Scientist: The target is a bacterial head-tail adaptor protein: MEPDFLALMPHTVTVEPLTGRDDYGRPTYGAAVQYRARVVGKQRLVRAADGAERVSATTVYVAGAPGIGPEDRITLPDGSQPPVLAVSRVPDERGAHHEVVYCG

The starting binder is a nanobody: EVQLVESGGGLVQPGGSLRLSCAASGFTRGILSYAWFRQAPGKEREFVAESMDPDNTRYGASVVGRFTMSRDDSKNTVYLQMNSLRAEDTAVYYCAALGLSGSVDFKIYWGQGTLVTVSS

Co-folded model of the target and the binder:
Amino acid sequence: MEPDFLALMPHTVTVEPLTGRDDYGRPTYGAAVQYRARVVGKQRLVRAADGAERVSATTVYVAGAPGIGPEDRITLPDGSQPPVLAVSRVPDERGAHHEVVYCG
Amino acid sequence: EVQLVESGGGLVQPGGSLRLSCAASGFTRGILSYAWFRQAPGKEREFVAESMDPDNTRYGASVVGRFTMSRDDSKNTVYLQMNSLRAEDTAVYYCAALGLSGSVDFKIYWGQGTLVTVSS
């Protein structure tokens, strides 16, 4: 990831990967990992994993391509934990460059 | 065609001031933010300032308190007012815009740069 591109990612987000579900069906999460990101409050229409169209209120551009999944828990800089609606992986000539996480 | 054109560079004495301008054109998908970077001879390009919107501006630690970024969205133009200039501010200054490239990603667009020399 280029230093110039990282300089335009001033935010930090925390992601807890889904590791399974407990005896009550509630999700369980692994260790929190922080990523450099750019958080933009811009509404977009996205297609969620179930095929339905949803309105995303917040778009998160994450440095690198860490493999964030739609069942992971993301914590934004304001402390909110909106649901992840969709994730797109954006490549460059060297492979994965960044991810776009659309949050509800 | 996306273009960023800087102007206003030149020679200035230490303690002096300069105002840089950057005119943007060709951004049909919109601009998320404008930024200024600089590159001194023999050094990596470094962040100077970013305007995410007219009321949300941030600065690099080496210039905070001395430089002021502003923008005029009606003209698609951004400005960098540089005060209390020091020899260390000598660099080529680049305008940058963070624009959408396709439906899901963003890209940095660069100007050609304008040289600022701070020297006695």

Where do they meet?

Colleague: All structures and outcomes here are computed from models of the complex, not measured. Numbering is sequential along each chain. The nanobody's framework residues Phe37, Arg45, Phe47 and Trp110 cover a target helix carrying Asp4, Ala7 and Leu8. All three CDR loops converge on the target's Arg38, and CDR3 extends across its strands to Tyr61, Val90 and Tyr102.

Scientist: What does F106L in CDR3 do?

Colleague: Predicted affinity rises, and this mutant becomes the parent sequence. Phe106 lies against the target's Phe5, Met9 and Tyr61. Leucine gives up Met9 but gains a backbone hydrogen bond to the target's His98, so the smaller hydrophobic side chain may let the loop settle better.

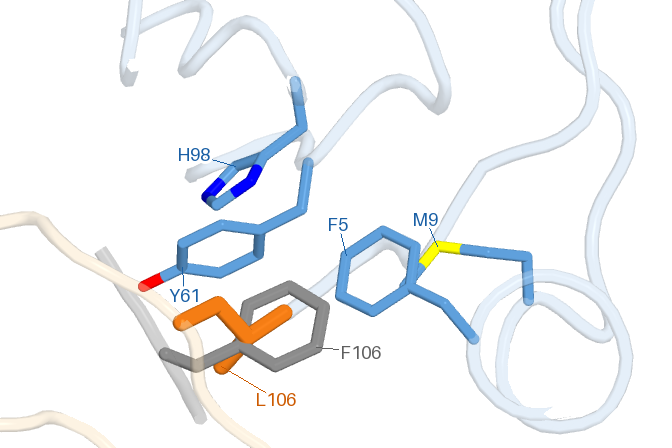
F106L beside target Phe5, Met9, Tyr61 and His98, with the old side chain gray, the new one orange and target residues blue. These views use one predicted model apiece and draw its polar contacts as dashes; the discussion ignores those that don't recur across predictions.

Scientist: And L106R with I108W, both in CDR3?

Colleague: The calculation strongly disfavors the pair. In the parent sequence, both positions touch the target's Phe5, and Ile108 also reaches its Asp4 and Leu8. The mutant has no reliable binding pose. A buried charge or an oversized ring could each disrupt this largely hydrophobic patch.

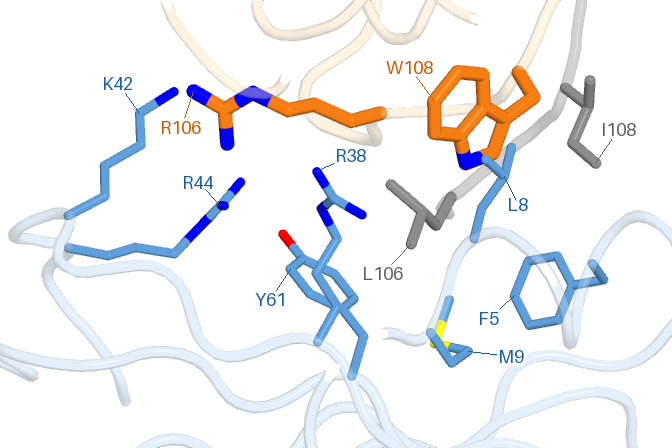
L106R and I108W laid onto the parent's pose, with target Phe5, Leu8, Met9 and Tyr61.

Scientist: What about E50P in CDR2 with V104F in CDR3?

Colleague: Predicted affinity falls. Glu50 rests on the target's Leu8 and forms a salt bridge with its Arg38, and proline does neither. Phe104 contacts target Val90, Val100 and Tyr102 more fully than valine does, but the gains apparently cannot offset the losses around Arg38 and the helix.

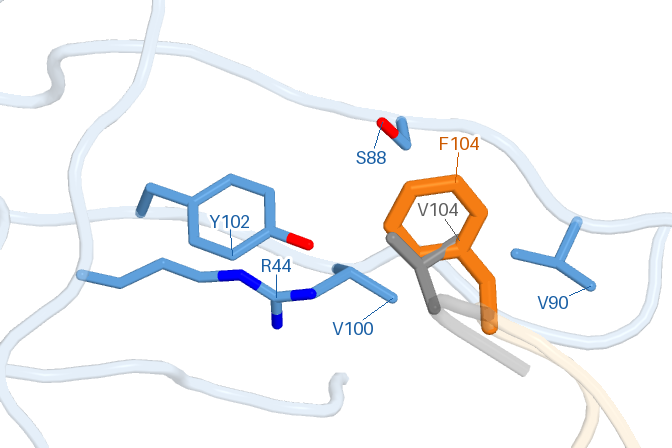
V104F with target Arg44, Ser88, Val90, Val100 and Tyr102.

Scientist: How does E50W fare alone?

Colleague: Predicted affinity falls sharply, and the nanobody can no longer be placed with confidence. Tryptophan removes the charge that pairs with the target's Arg38 and adds considerable bulk. Either could be responsible.

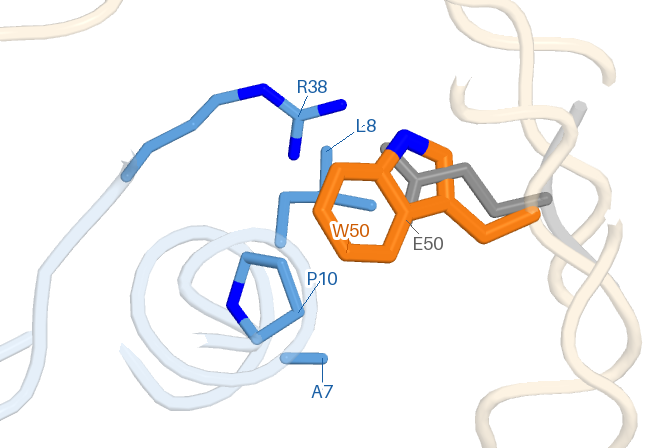
E50W laid onto the parent's pose, with target Ala7, Leu8, Pro10 and Arg38.

Scientist: Suppose S33Y in CDR1 accompanies E50Y?

Colleague: That mutant is heavily disfavored, with no dependable pose. Ser33 and Glu50 both engage the target's Arg38, by a hydrogen bond and a salt bridge respectively. Two tyrosines probably crowd that arginine while offering it no countercharge.

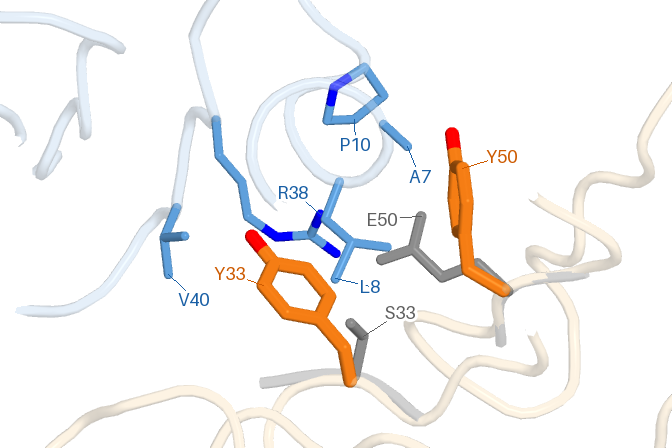
S33Y and E50Y laid onto the parent's pose, with target Leu8, Pro10, Arg38 and Val40.

Scientist: What happens with L32D in CDR1 and D105G in CDR3?

Colleague: The calculation favors them, and both enter the parent sequence. Leu32 only grazes the target's Arg38, Val40 and Tyr61, whereas Asp32 forms salt bridges with its Arg38 and Lys42. Asp105 lies against hydrophobic target Val90, which glycine merely brushes. An acid plausibly suits the basic patch better, though neither substitution can be credited separately.

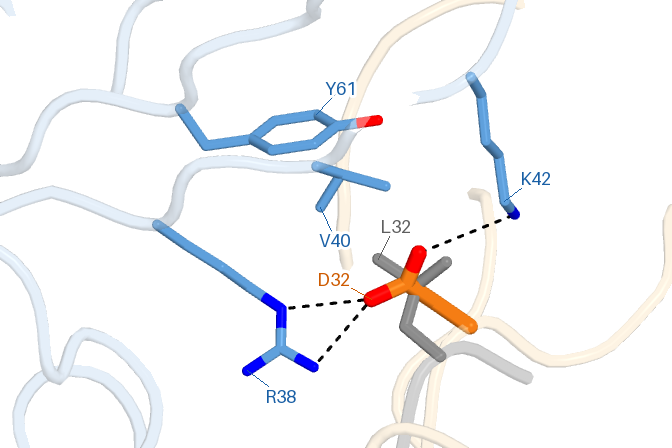
L32D with target Arg38, Val40, Lys42 and Tyr61.

Scientist: And M52E in CDR2 with V104G?

Colleague: Predicted affinity holds about level, so neither is kept. Glu52 retains methionine's contact with the target's Arg38 and adds a salt bridge, while position 104 skims the target's strands as either valine or glycine. With the binder's Asp32 and Glu50 already paired to that arginine, another acid may add little.

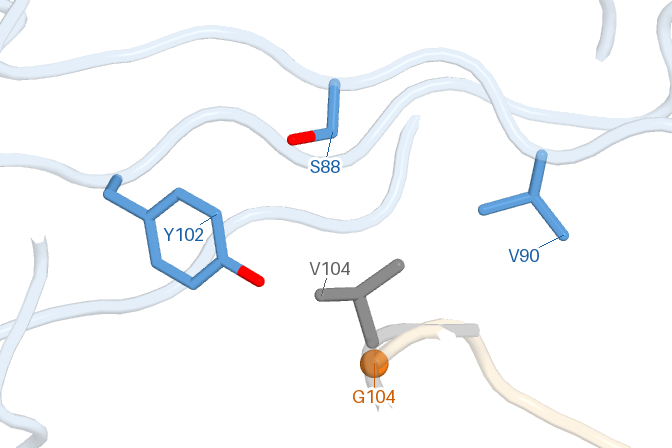
V104G with target Ser88, Val90 and Tyr102.

Scientist: What about R58T in CDR2 with V104I?

Colleague: There is a large fall in predicted affinity. Arg58 hydrogen-bonds to the backbone of the target's Ala7 and lies against its Pro10, but the shorter threonine makes no lasting contact. Ile104 only brushes target Val90. The binder's Asp32 also switches from target Arg38 to Arg44, suggesting a shifted interface.

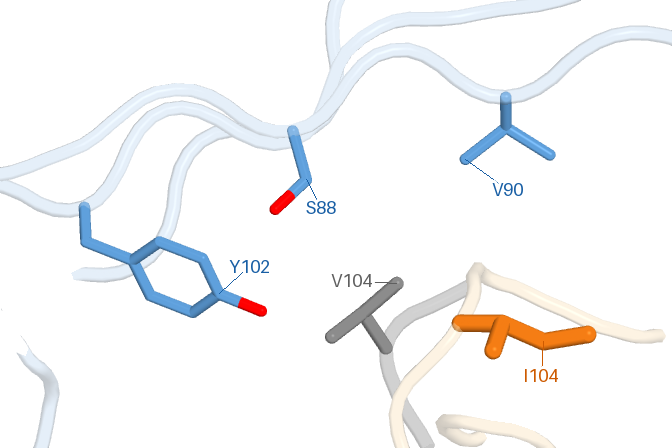
V104I with target Ser88, Val90 and Tyr102.

Scientist: How do S33D and I108Y do together?

Colleague: They are strongly disfavored, and no trustworthy pose emerges. The mutant replaces both the serine bonded to the target's Arg38 and the isoleucine seated on its helix. Aspartate might seem suited to an arginine, but it could repel the binder's nearby acids, or tyrosine could be too large.

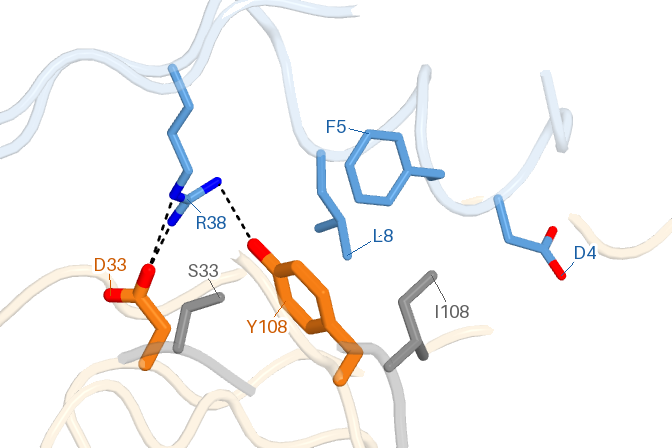
S33D and I108Y with target Asp4, Phe5, Leu8 and Arg38.

Scientist: And the neighboring substitutions G105H and L106Y?

Colleague: Predicted affinity falls steeply. His105 meets the target's Val90, and Tyr106 keeps target Phe5 and Tyr61 while hydrogen-bonding to Arg38. However, the backbone bond to target His98 disappears, as does the bridge from the binder's Asp32 to Arg38. The larger side chains may gain their contacts by displacing better ones.

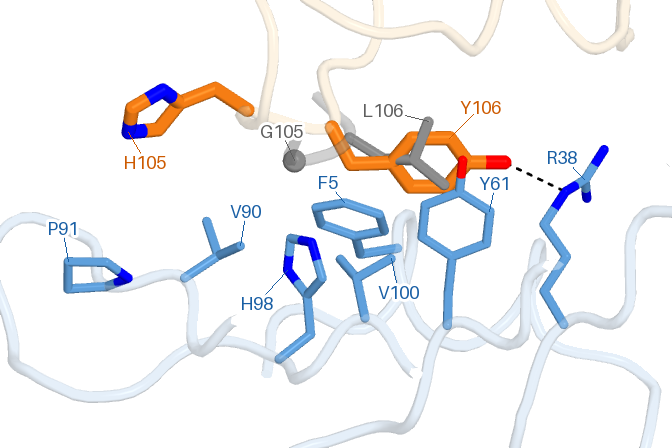
G105H and L106Y with target Phe5, Arg38, Tyr61, Val90 and His98.

Scientist: What if I108Y comes with S33A?

Colleague: This pair is also strongly disfavored, with the pose left uncertain. Alanine lacks the hydroxyl that serine offers the target's Arg38. Every mutant with an aromatic residue at binder position 108 fares badly, hinting at limited room against the helix, but each carries a second substitution.

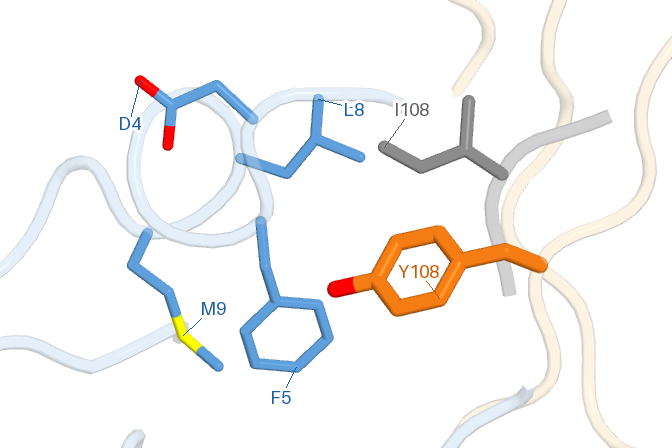
I108Y with target Asp4, Phe5, Leu8 and Met9.

Scientist: What does P54A in CDR2 do?

Colleague: Predicted affinity is essentially unchanged, and proline stays. Neither residue makes a steady contact with the target. The binder's Asp32 loses its salt bridge to target Lys42 without evident cost, so that bridge may contribute little.

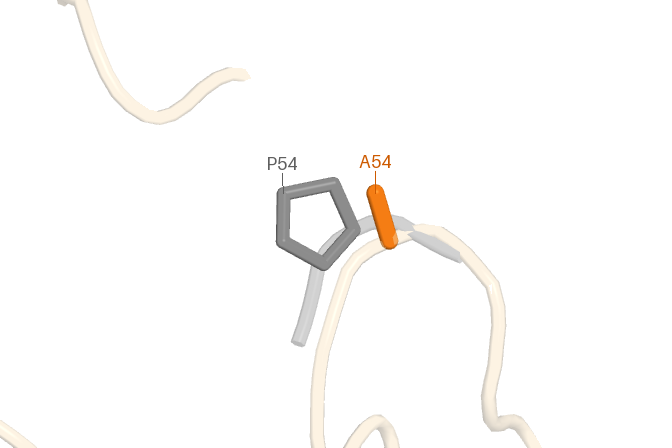
P54A, with no target residue close enough to draw.

Scientist: And S101T with V104G, both in CDR3?

Colleague: Predicted affinity rises, making this the new parent sequence. The contacts don't explain why. Position 101 has no steady partner before or after, Gly104 only skims the target's Tyr61, Val100 and Tyr102, and the binder's Asp32 loses target Lys42. Since V104G gives no net gain alongside M52E, the credit stays with the pair.

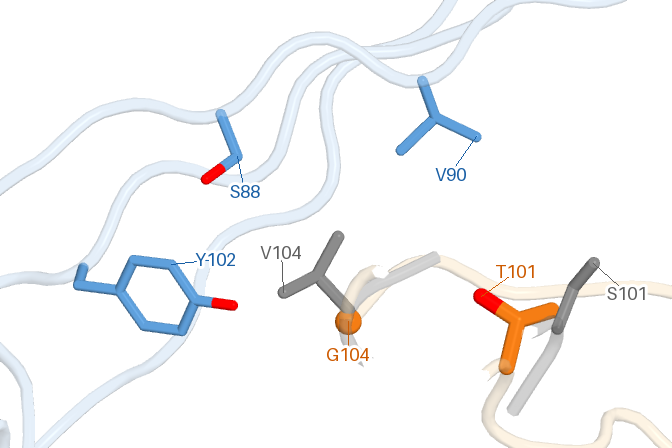
S101T and V104G with target Ser88, Val90 and Tyr102.

Scientist: How about D32L with M52E?

Colleague: The calculation has no clear preference, so the parent sequence stands. Leu32 trades the salt bridge with the target's Arg38 for contact with its Val40 and Tyr61, and the binder's Ser33 loses its hydrogen bond. Glu52 now bridges to Arg38, perhaps compensating from another loop.

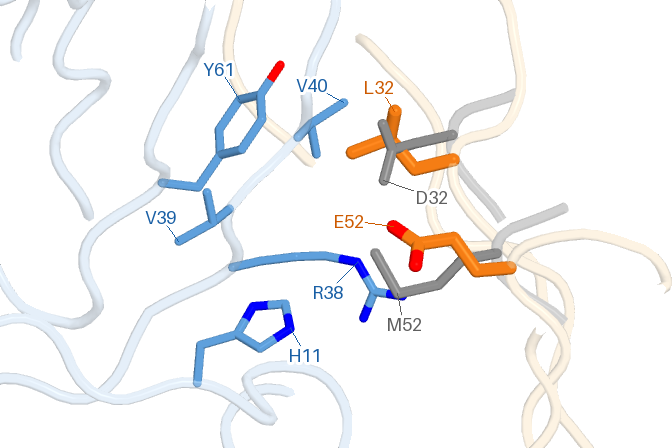
D32L and M52E with target His11, Arg38, Val40 and Tyr61.

Scientist: What comes of L98F and G105Y in CDR3?

Colleague: Predicted affinity falls a long way. Phe98 keeps leucine's contacts with the target's Leu8 and Arg38 and adds Phe5, while Tyr105 leans on target Val90. Yet the binder's Asp32 loses its bridge to Arg38. As with G105H and L106Y, added bulk may distort the fit even as new contacts form.

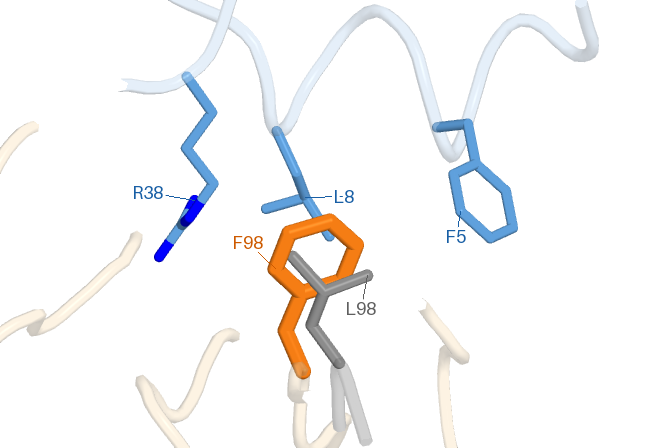
L98F with target Phe5, Leu8 and Arg38.

Scientist: And D32S with L100Y in CDR3?

Colleague: Predicted affinity hardly moves, and neither is carried forward. Ser32 replaces the salt bridge to the target's Arg38 with side-chain and backbone hydrogen bonds. The binder's Tyr100 rests on target Tyr61, which leucine scarcely reaches. Together these may make up for the missing charge.

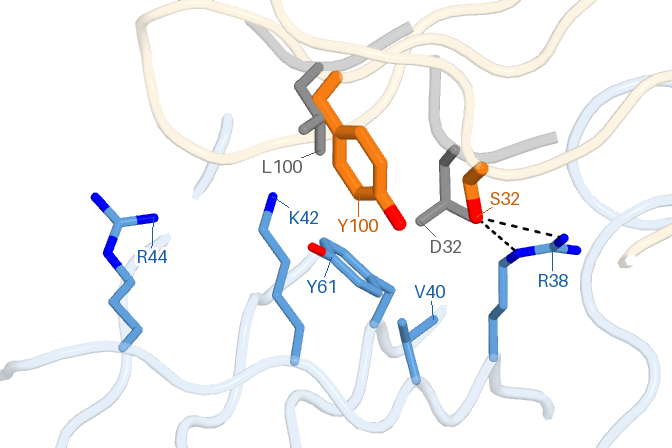
D32S and L100Y with target Arg38, Lys42, Arg44 and Tyr61.

Scientist: What about G30E in CDR1 with G102R in CDR3?

Colleague: This mutant is favored by the calculation and becomes the parent sequence. Gly30 has no steady partner, whereas Glu30 forms salt bridges with the target's Lys42 and Arg44. Binder position 102 makes no stable contact either way. Glutamate is thus the likelier contributor, although no mutant isolates it.

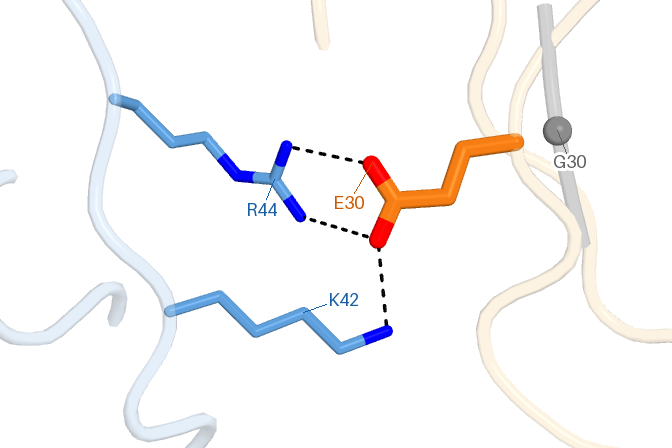
G30E with target Lys42 and Arg44.

Scientist: Which design comes out best overall?

Colleague: The one carrying G30E, L32D, S101T, G102R, V104G, D105G and F106L: EVQLVESGGGLVQPGGSLRLSCAASGFTREIDSYAWFRQAPGKEREFVAESMDPDNTRYGASVVGRFTMSRDDSKNTVYLQMNSLRAEDTAVYYCAALGLTRSGGLKIYWGQGTLVTVSS

Its predicted affinity is far above that of the starting nanobody, and its interface is modelled with confidence.

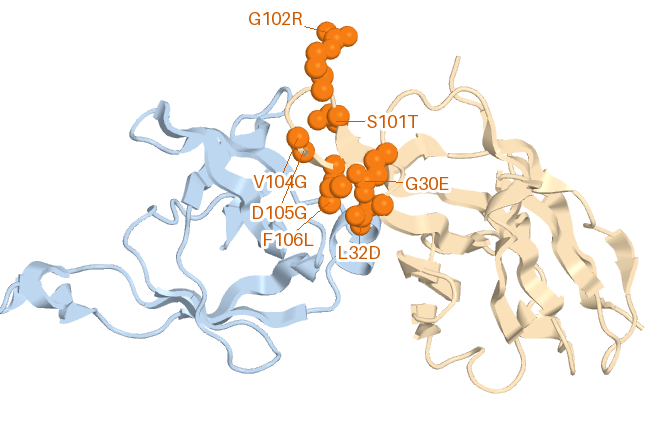
The whole final complex, with the target pale blue, the binder pale orange and side chains that differ from the start as orange spheres.

Scientist: So what does this target want from a binder?

Colleague: The predictions favor acidic and small polar side chains facing its basic patch. The binder's Glu50, Asp32 and Ser33 surround target Arg38, with Met52 and Leu98 alongside, and Glu30 reaches target Lys42 and Arg44. Every mutant lacking Glu50 is disfavored, whereas position 32 accepts leucine or serine when paired with another substitution.

Against the target's helix, the favored designs keep Phe37, Phe47, Ile108 and Trp110 for packing, Arg45 for a salt bridge to target Asp4, and Arg58 for the backbone of target Ala7. At binder position 106, between target Phe5 and Tyr61, leucine is preferred to phenylalanine, and glycines suffice at 104 and 105.

The predictions argue against aromatic bulk at binder positions 33, 50, 98, 105, 106 and 108, arginine at 106, and a short side chain at 58. Most of those warnings come from paired substitutions, so they are firmest for tryptophan at 50 and phenylalanine at 106.